The starting design is a 73-residue minibinder that lays one strand alongside a strand of its target, molybdopterin converting factor subunit 1 from Alicyclobacillus. None of these binders has been made or tested; all structures and outcomes are computed.

Target sequence, possibly a single domain: MQLRIALFANLREHFQTRELTLTVPNGTTVAQLLPILCEEYPEAKPSLEKVMVAVNQVLVPAQTVLQETDEIALLPPVGGGSPGLEENTRLRISPVPLVVEDAYRELEDVNHGGTVLFVGTVREWTRDRQTLYLSYEAYDPMALSQMHQIQQDVERQFPGITTLQWHRIGKLTPLDIAVICGASSPHRKQAFEAASLLIERLKKEVAIWKKEVYVDGDSVWQANAQSTDVDKI

Starting binder: MEEVDEDEEEPVPEEIKEIKRENPGLEFLMALSDKYEIETVFLIEYGDRDIVYFKRRGQWYALDLSKNTIRRL

Predicted complex (target, then binder):
């Protein structure tokens, strides 16, 4: 059977393509896929050792049997997610700039007395390296599904709260807005707790990666997961 | 807050420093909001700094947590 395999982040650059076509035996499992790829592409073996395999936009067990009709993606390490989405304006993966006022208006509720927004911008310095730009990439269907699961969990934990998760993709320079997470609540404390939880979970779990490009010409792909340093507060 | 001059960056008042010492992390923002009746808070991760923008009595303030300074906008 012939499989079509989508590639993201450093994998896309290593293979110099967005998609591979691979012929495998019928009944090939996820566990068998990676060894076959390593045999076909021995120079990619270091990049393939820690990848995760998504099938139809979810991470699956290694014994999962692949079908020719499956949507298959190789992902750098990320958190898990659930399928099943409907259109939702409070969840967004955007190739265009995020606007804080629009996020605030989306959260407005005449019955809510507390609104909290976390607005993440691109840093100019990472350790002692100066950032020229970031390039964000997402696996949009999976990322939106993961954001939806986070939304449901947080809104269930805080009944009556309204939440928002917007993430920018593409090329960003220092001071550009990469992410907006926010909550609006009848109770101020809940808005703070929810906004903090949203950004922590989004960065840890969602299928979004960034490439940092430095002024000195070096670059690195990273998972979006960076610890939120609460000691800065 | 009324002692903070417009467009002038000043050291954070001692009352706010005390709130931060007694309430680390997210609880600082909640305690600040309760004491000063703040309803809207924007926490912006800005490069190497965290800046809290908040509105109180019709006035916007910028609290720079990395420099421990405050400015009325």
């Amino acid at each position: 059977m012939q499989l079509r395999i989508a590639l993201f982040a450093n994998l896309r650059e290593h293979f110099q393509t967005r998609e591979l076509t691979l012929t495998v035996p019928n009944g090939t499992t996820v566990a068998q896929l990676l060894p076959i790829l390593c045999e076909e592409y021995p120079e990619a073996k270091p990049s393939l050792e820690k990848v995760m395999v998504a099938v139809n936009q979810v991470l699956v067990p290694a014994q999962t049997v692949l079908q020719e009709t499956d949507e298959i993606a190789l992902l750098p390490p990320v958190g898990g997610g659930s399928p099943g989405l409907e259109e939702n304006t409070r969840l967004r993966i955007s190739p265009v700039p995020l606007v804080v006022e629009d996020a605030y208006r989306e959260l407005e509720d005449v019955n809510h007395g507390g609104t909290v927004l976390f607005v993440g911008t691109v840093r100019e310095w990472t350790r002692d390296r100066q950032t020229l730009y970031l390039s964000y990439e997402a696996y949009d269907p999976m990322a939106l599904s993961q954001m939806h699961q986070i939304q449901q969990d947080v809104e269930r934990q805080f009944p009556g709260i309204t939440t928002l998760q917007w993430h920018r993709i593409g090329k960003l320079t220092p001071l550009d807005i990469a992410v907006i997470c926010g909550a609006s609540s009848p109770h101020r404390k809940q808005a703070f707790e929810a906004a903090s939880l949203l950004i922590e979970r989004l960065k840890k779990e969602v299928a979004i990666w960034k490439k940092e490009v430095y002024v000195d010409g070096d670059s690195v792909w990273q998972a979006n997961a960076q610890s939120t340093d609460v000691d800065k507060i | 807050m009324e002692e903070v001059d417009e467009d002038e960056e000043e050291p954070v008042p001692e009352e706010i420093k005390e709130i931060k010492r007694e309430n680390p992390g997210l609880e600082f923002l909640m305690a600040l909001s309760d004491k000063y009746e703040i309803e809207t808070v924007f926490l912006i991760e800005y490069g190497d700094r965290d800046i809290v923008y908040f509105k109180r009595r019709g006035q916007w303030y910028a609290l720079d947590l990395s420099k421990n300074t405050i400015r009325r906008l």

Residues cited with numbers of 100 or above are the target's, and the rest are the binder's. On the binder's first strand, Val41, Leu43 and Glu45 form backbone hydrogen bonds along target Thr115, Leu117 and Val119. Its second helix gathers around target Phe192 and makes a salt bridge to Arg188, while several binder side chains meet target Ile233. Each round edits the parent sequence, the best design up to that point.

## Round 1: L29H

Leu29, in the second helix, rests against target Phe192 and Ile233. With histidine there, the design scores about level with the parent sequence, which stays. His29 keeps Phe192 but loses Ile233, as do Phe28 and Leu65. A new hydrogen bond from the Gly47 backbone to target Thr121 may offset those losses.

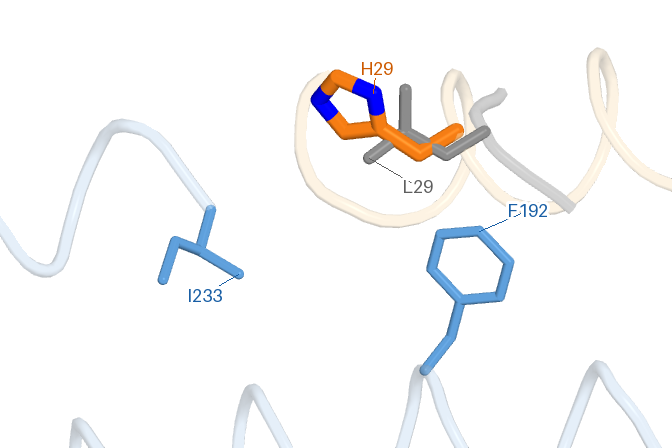
L29H beside target Phe192 and Ile233, with the old side chain gray, the new one orange and target residues blue. Dashes in these pictures mark polar contacts in a single prediction; the text goes by what most predictions agree on, which may be fewer bonds.

## Round 2: I38L

Ile38 sits in a loop and grazes target Arg188. Swapping it for leucine leaves the score essentially unchanged, and the edit is not kept. The variant cannot be placed reliably, but so peripheral a site plausibly accepts either isomer.

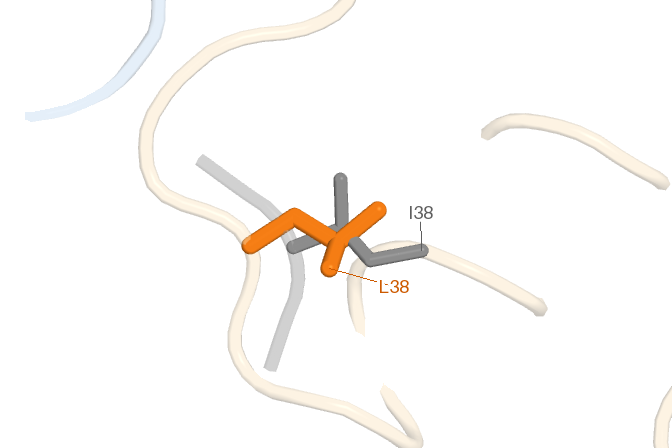
The I38L site, with no target residue near enough to draw.

## Round 3: T40A

Thr40, on the first strand, makes only light contact with target Tyr104 and Thr115. Alanine scores above it, and T40A enters the parent sequence. Ala40 settles against Tyr104, suggesting that a small nonpolar side chain fits this ring better than a branched, polar one.

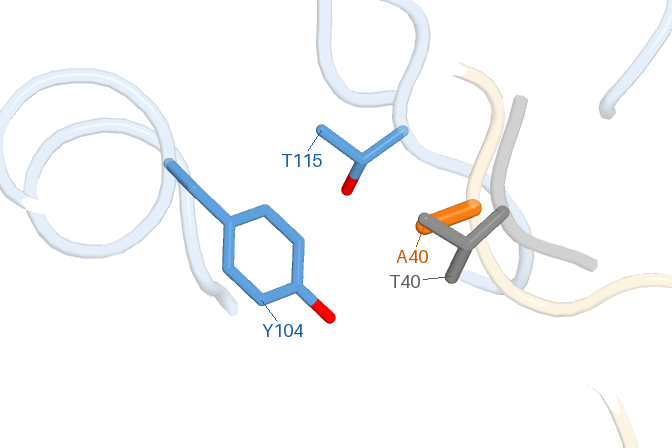
T40A with target Tyr104 and Thr115.

## Round 4: K20R

Lys20, in the first helix, now just brushes target Ile233. Arginine is neither superior nor inferior by the score, so lysine stays. Arg20 makes the same faint contact, as might be expected of another long, positively charged side chain.

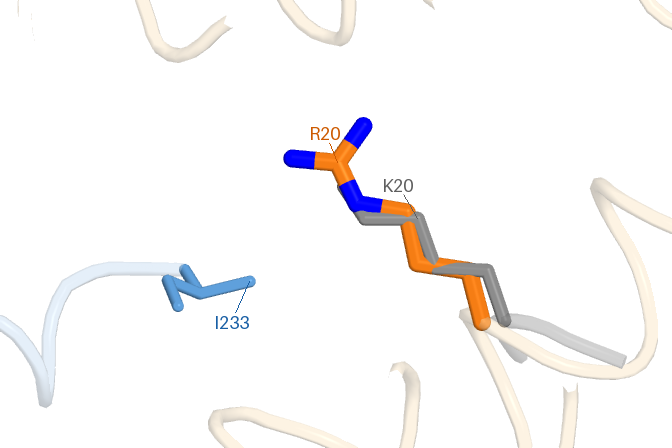
K20R near target Ile233.

## Round 5: F42L+L43Q

Both positions lie mid-strand. Phe42 contacts target Val100, Tyr104 and Leu117, while Leu43 pairs with the target backbone and meets Phe118 and Ile233. The double edit scores below the parent sequence and is dropped. No dependable arrangement emerges. Putting polar glutamine among nonpolar neighbours may be costly, but the two effects cannot be separated.

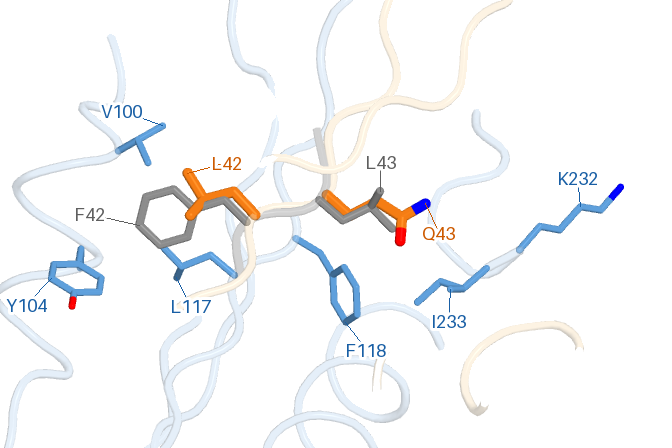
F42L+L43Q among target Val100, Tyr104, Leu117, Phe118 and Ile233.

## Round 6: K20V+A40Q

Lys20 lies at the edge of target Ile233, and Ala40 sits against Tyr104. This pair is inferior by the score and is set aside. Its contacts are uncertain: glutamine could crowd the tyrosine, valine could suit the helix less well than lysine, or both.

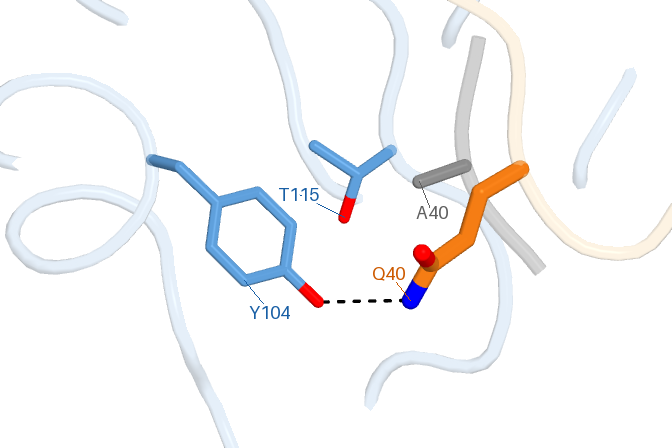
A40Q beside target Tyr104 and Thr115.

## Round 7: F42D+G47A

Phe42 covers target Val100, Tyr104 and Leu117, while loop residue Gly47 skims Thr121 and Arg123. Together the edits score far below the parent sequence, and neither is kept. The complex is not modelled with confidence. Burying a carboxylate on a hydrophobic patch is a likely penalty, although losing glycine's flexibility may contribute.

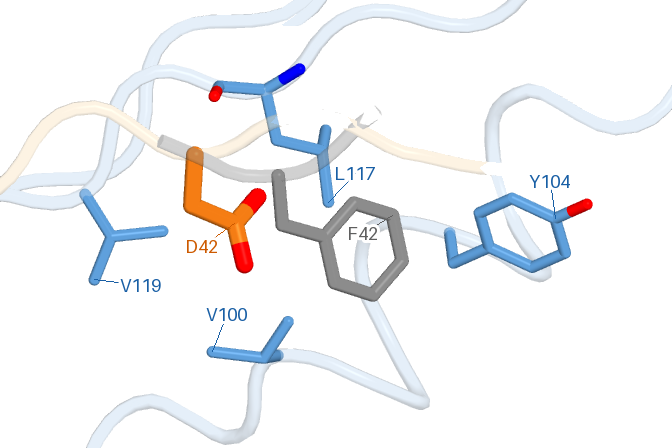
F42D with target Val100, Tyr104, Leu117 and Val119.

## Round 8: K20Y

Tyrosine replaces Lys20, which has only glancing contact with target Ile233. The result is inferior by the score, and lysine remains. No reliable contacts explain this. Since arginine is tolerated, the position may prefer a flexible, charged side chain to a bulky ring.

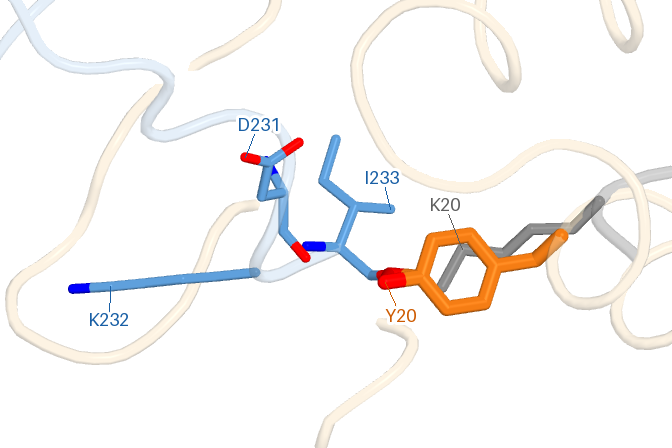
K20Y near target Asp231, Lys232 and Ile233.

## Round 9: L26G

Leu26 reaches from the second helix to target Phe118 and Phe192. Glycine scores below leucine and is discarded. The variant's placement is unclear, but removing the side chain probably sacrifices packing against both rings and may loosen the helix.

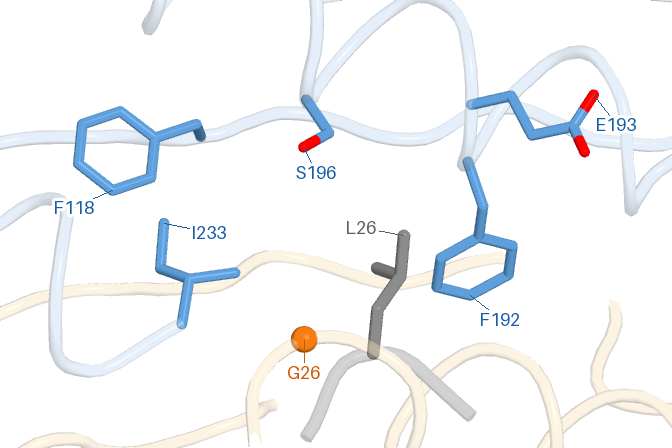
L26G with target Phe118, Phe192, Glu193, Ser196 and Ile233.

## Round 10: F42K

Lysine takes the place of Phe42 over target Val100, Tyr104 and Leu117. By the score it is far inferior, and the parent sequence stands. Although no trustworthy geometry results, this single edit ties the loss to position 42. The patch apparently disfavors charge, which would also fit the aspartate variant.

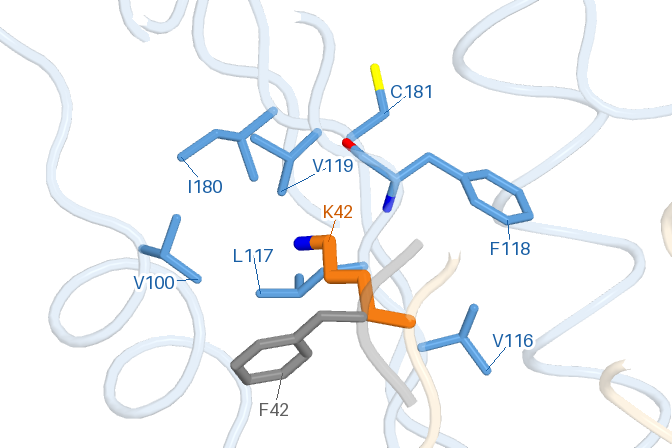
F42K laid onto the parent's pose, with target residues including Val100, Leu117 and Val119.

## Round 11: L43R+K55R

The Leu43 side chain lies against target Phe118 and Ile233, and Lys55, on the second strand, only just reaches Tyr104. The combination scores far below the parent sequence and is dropped, its contacts unresolved. Both variants with a polar residue at 43 lose ground, suggesting a need for a hydrophobic one, though neither isolates that position.

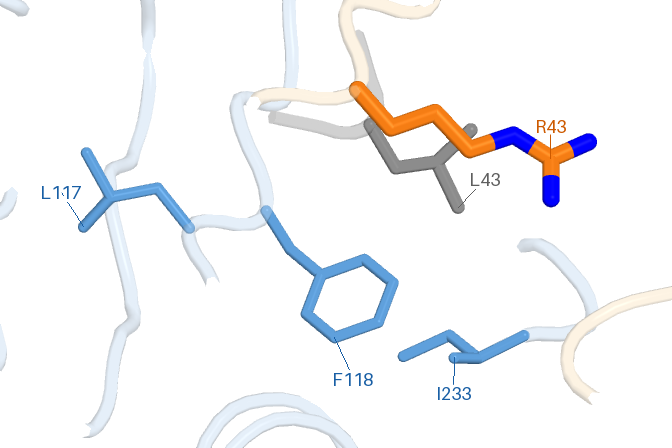
L43R beside target Leu117, Phe118 and Ile233.

## Round 12: A40R+I44V

On the first strand, Ala40 meets target Tyr104 and Ile44 meets Val119. The edited design is far inferior by the score and is not retained. How it would sit is uncertain. Arginine may be too large for position 40, as suspected for glutamine, but the shorter valine could also give up packing.

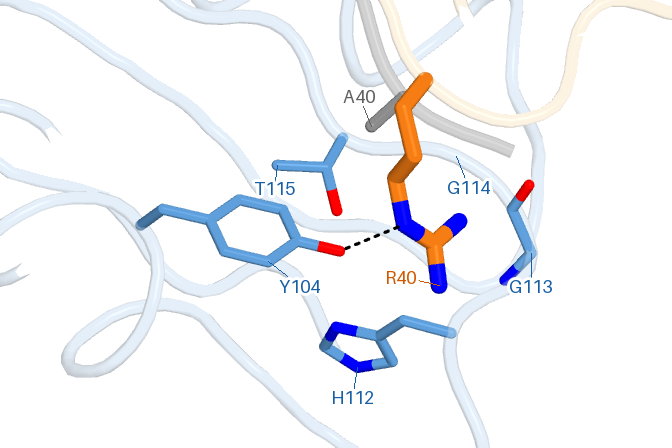
A40R with target Tyr104 and His112 through Thr115.

## Round 13: D34A

Asp34, in the second helix, forms the salt bridge with target Arg188. The alanine variant scores below the parent sequence, so aspartate stays. There is no firm model of the new interface, but loss of the charge pair is the simplest reading.

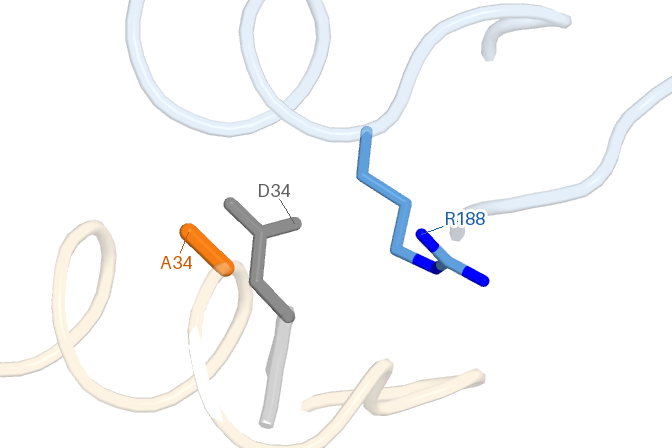
D34A next to target Arg188.

## Round 14: F42I

Isoleucine replaces the Phe42 ring that spans target Val100, Tyr104 and Leu117. This design scores far above the parent sequence and takes its place. Ile42 keeps Val100 and Leu117 but gives up Tyr104, and Glu45 gains a hydrogen bond between its backbone and that of target Thr121. A compact, beta-branched hydrophobic residue favors strand geometry and may let the two strands pair further along.

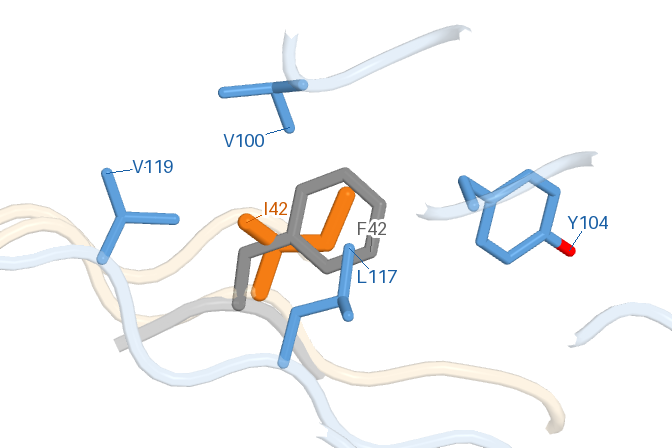
F42I among target Val100, Tyr104, Leu117 and Val119.

## Round 15: W60F

Trp60, on the third strand, leans on target Tyr104. Phenylalanine proves inferior by the score, and tryptophan is kept. Phe60 hardly reaches the tyrosine, Glu45 loses its new backbone bond, and Tyr46 loses contact with Thr121. The larger ring may brace the binder's sheet in a position that supports those contacts.

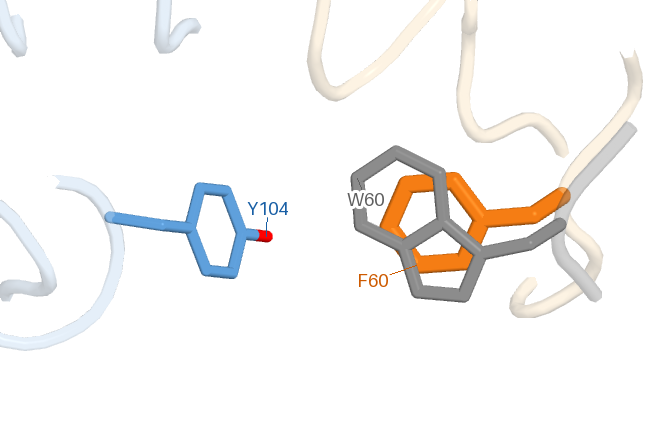
W60F beside target Tyr104.

## Round 16: I38L+D50Y

Ile38 lightly touches target Gly113 and Arg188, while Asp50, on the second strand, has no consistent target contact. The pair is superior by the score, and both edits join the parent sequence. Leu38 remains peripheral. Tyr50 hydrogen-bonds to the backbone of target Asp229 and lies against Asp229, Lys232 and Ile233. Because I38L alone makes little difference in an earlier parent, the tyrosine probably supplies the gain.

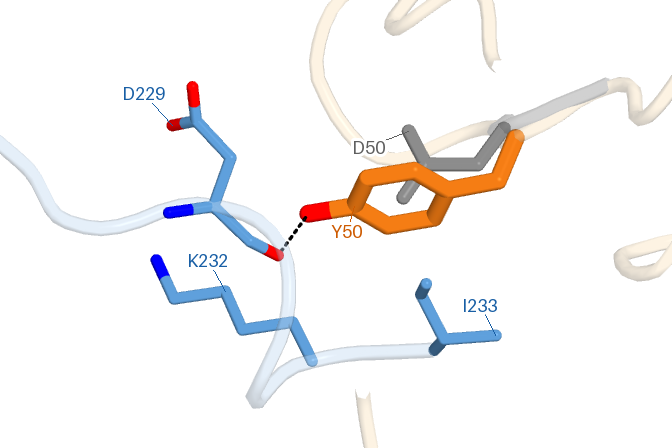
D50Y with target Asp229, Lys232 and Ile233.

## Round 17: E39R

Glu39, on the first strand, shares a backbone hydrogen bond with target Thr115. Arginine scores below glutamate and is not adopted. Arg39 keeps that bond and adds one to the backbone of target His112. Elsewhere, Leu29 gains contact with Phe118 and Ser33 bonds to Arg188, while Lys20 loses Ile233. These changes, mostly gains, do not explain the decline.

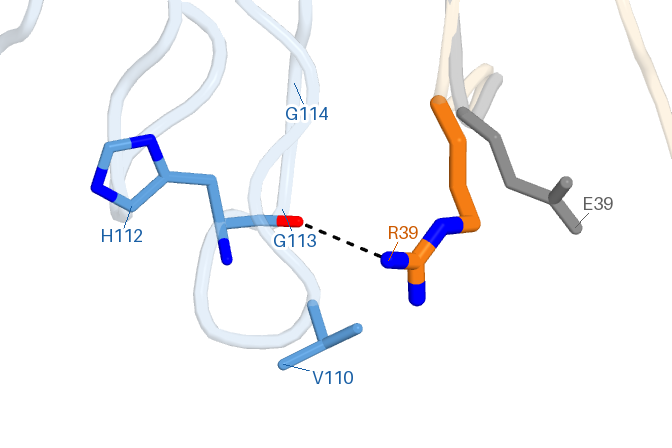
E39R near target Val110, His112, Gly113 and Gly114.

## The resulting design and the target's preferences

The best design carries I38L+T40A+F42I+D50Y. It scores far above the starting design, and its interface is predicted with confidence.

Final binder: MEEVDEDEEEPVPEEIKEIKRENPGLEFLMALSDKYELEAVILIEYGDRYIVYFKRRGQWYALDLSKNTIRRL

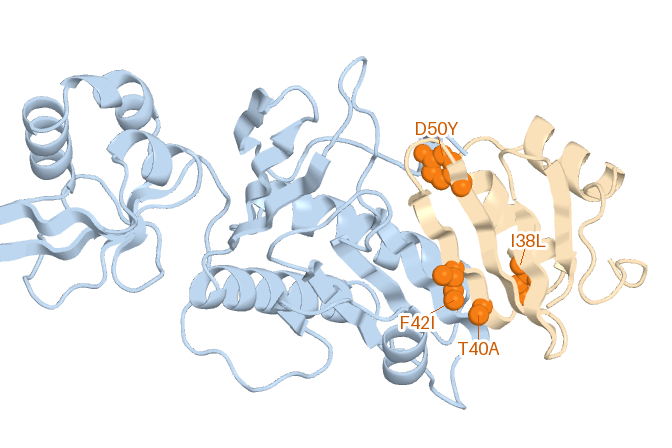
The whole final complex, with the target pale blue, the binder pale orange and side chains that differ from the start as orange spheres.

The predictions favor a binder strand, positions 39 to 45, paired with the target backbone from Thr115 to Thr121. Along it they favor a small alanine at 40 against target Tyr104 and, above all, isoleucine at 42 against Val100 and Leu117. Hydrophobic Leu43 and Ile44 appear worth keeping, although each is changed only alongside another edit.

Around that strand, the favored design has Leu26 against target Phe118, the second helix over Phe192, a large aromatic at 60 against Tyr104, and tyrosine at 50 reaching Asp229, Lys232 and Ile233. Position 20 accepts lysine or arginine. Aspartate is preferred to alanine at 34, though its salt bridge is not among the final modelled contacts.

The predictions argue most clearly against charge at 42, and also against glycine at 26, tyrosine at 20, arginine at 39 and phenylalanine at 60. Long polar side chains at 40 and 43 look unfavorable too, on the weaker evidence of paired edits.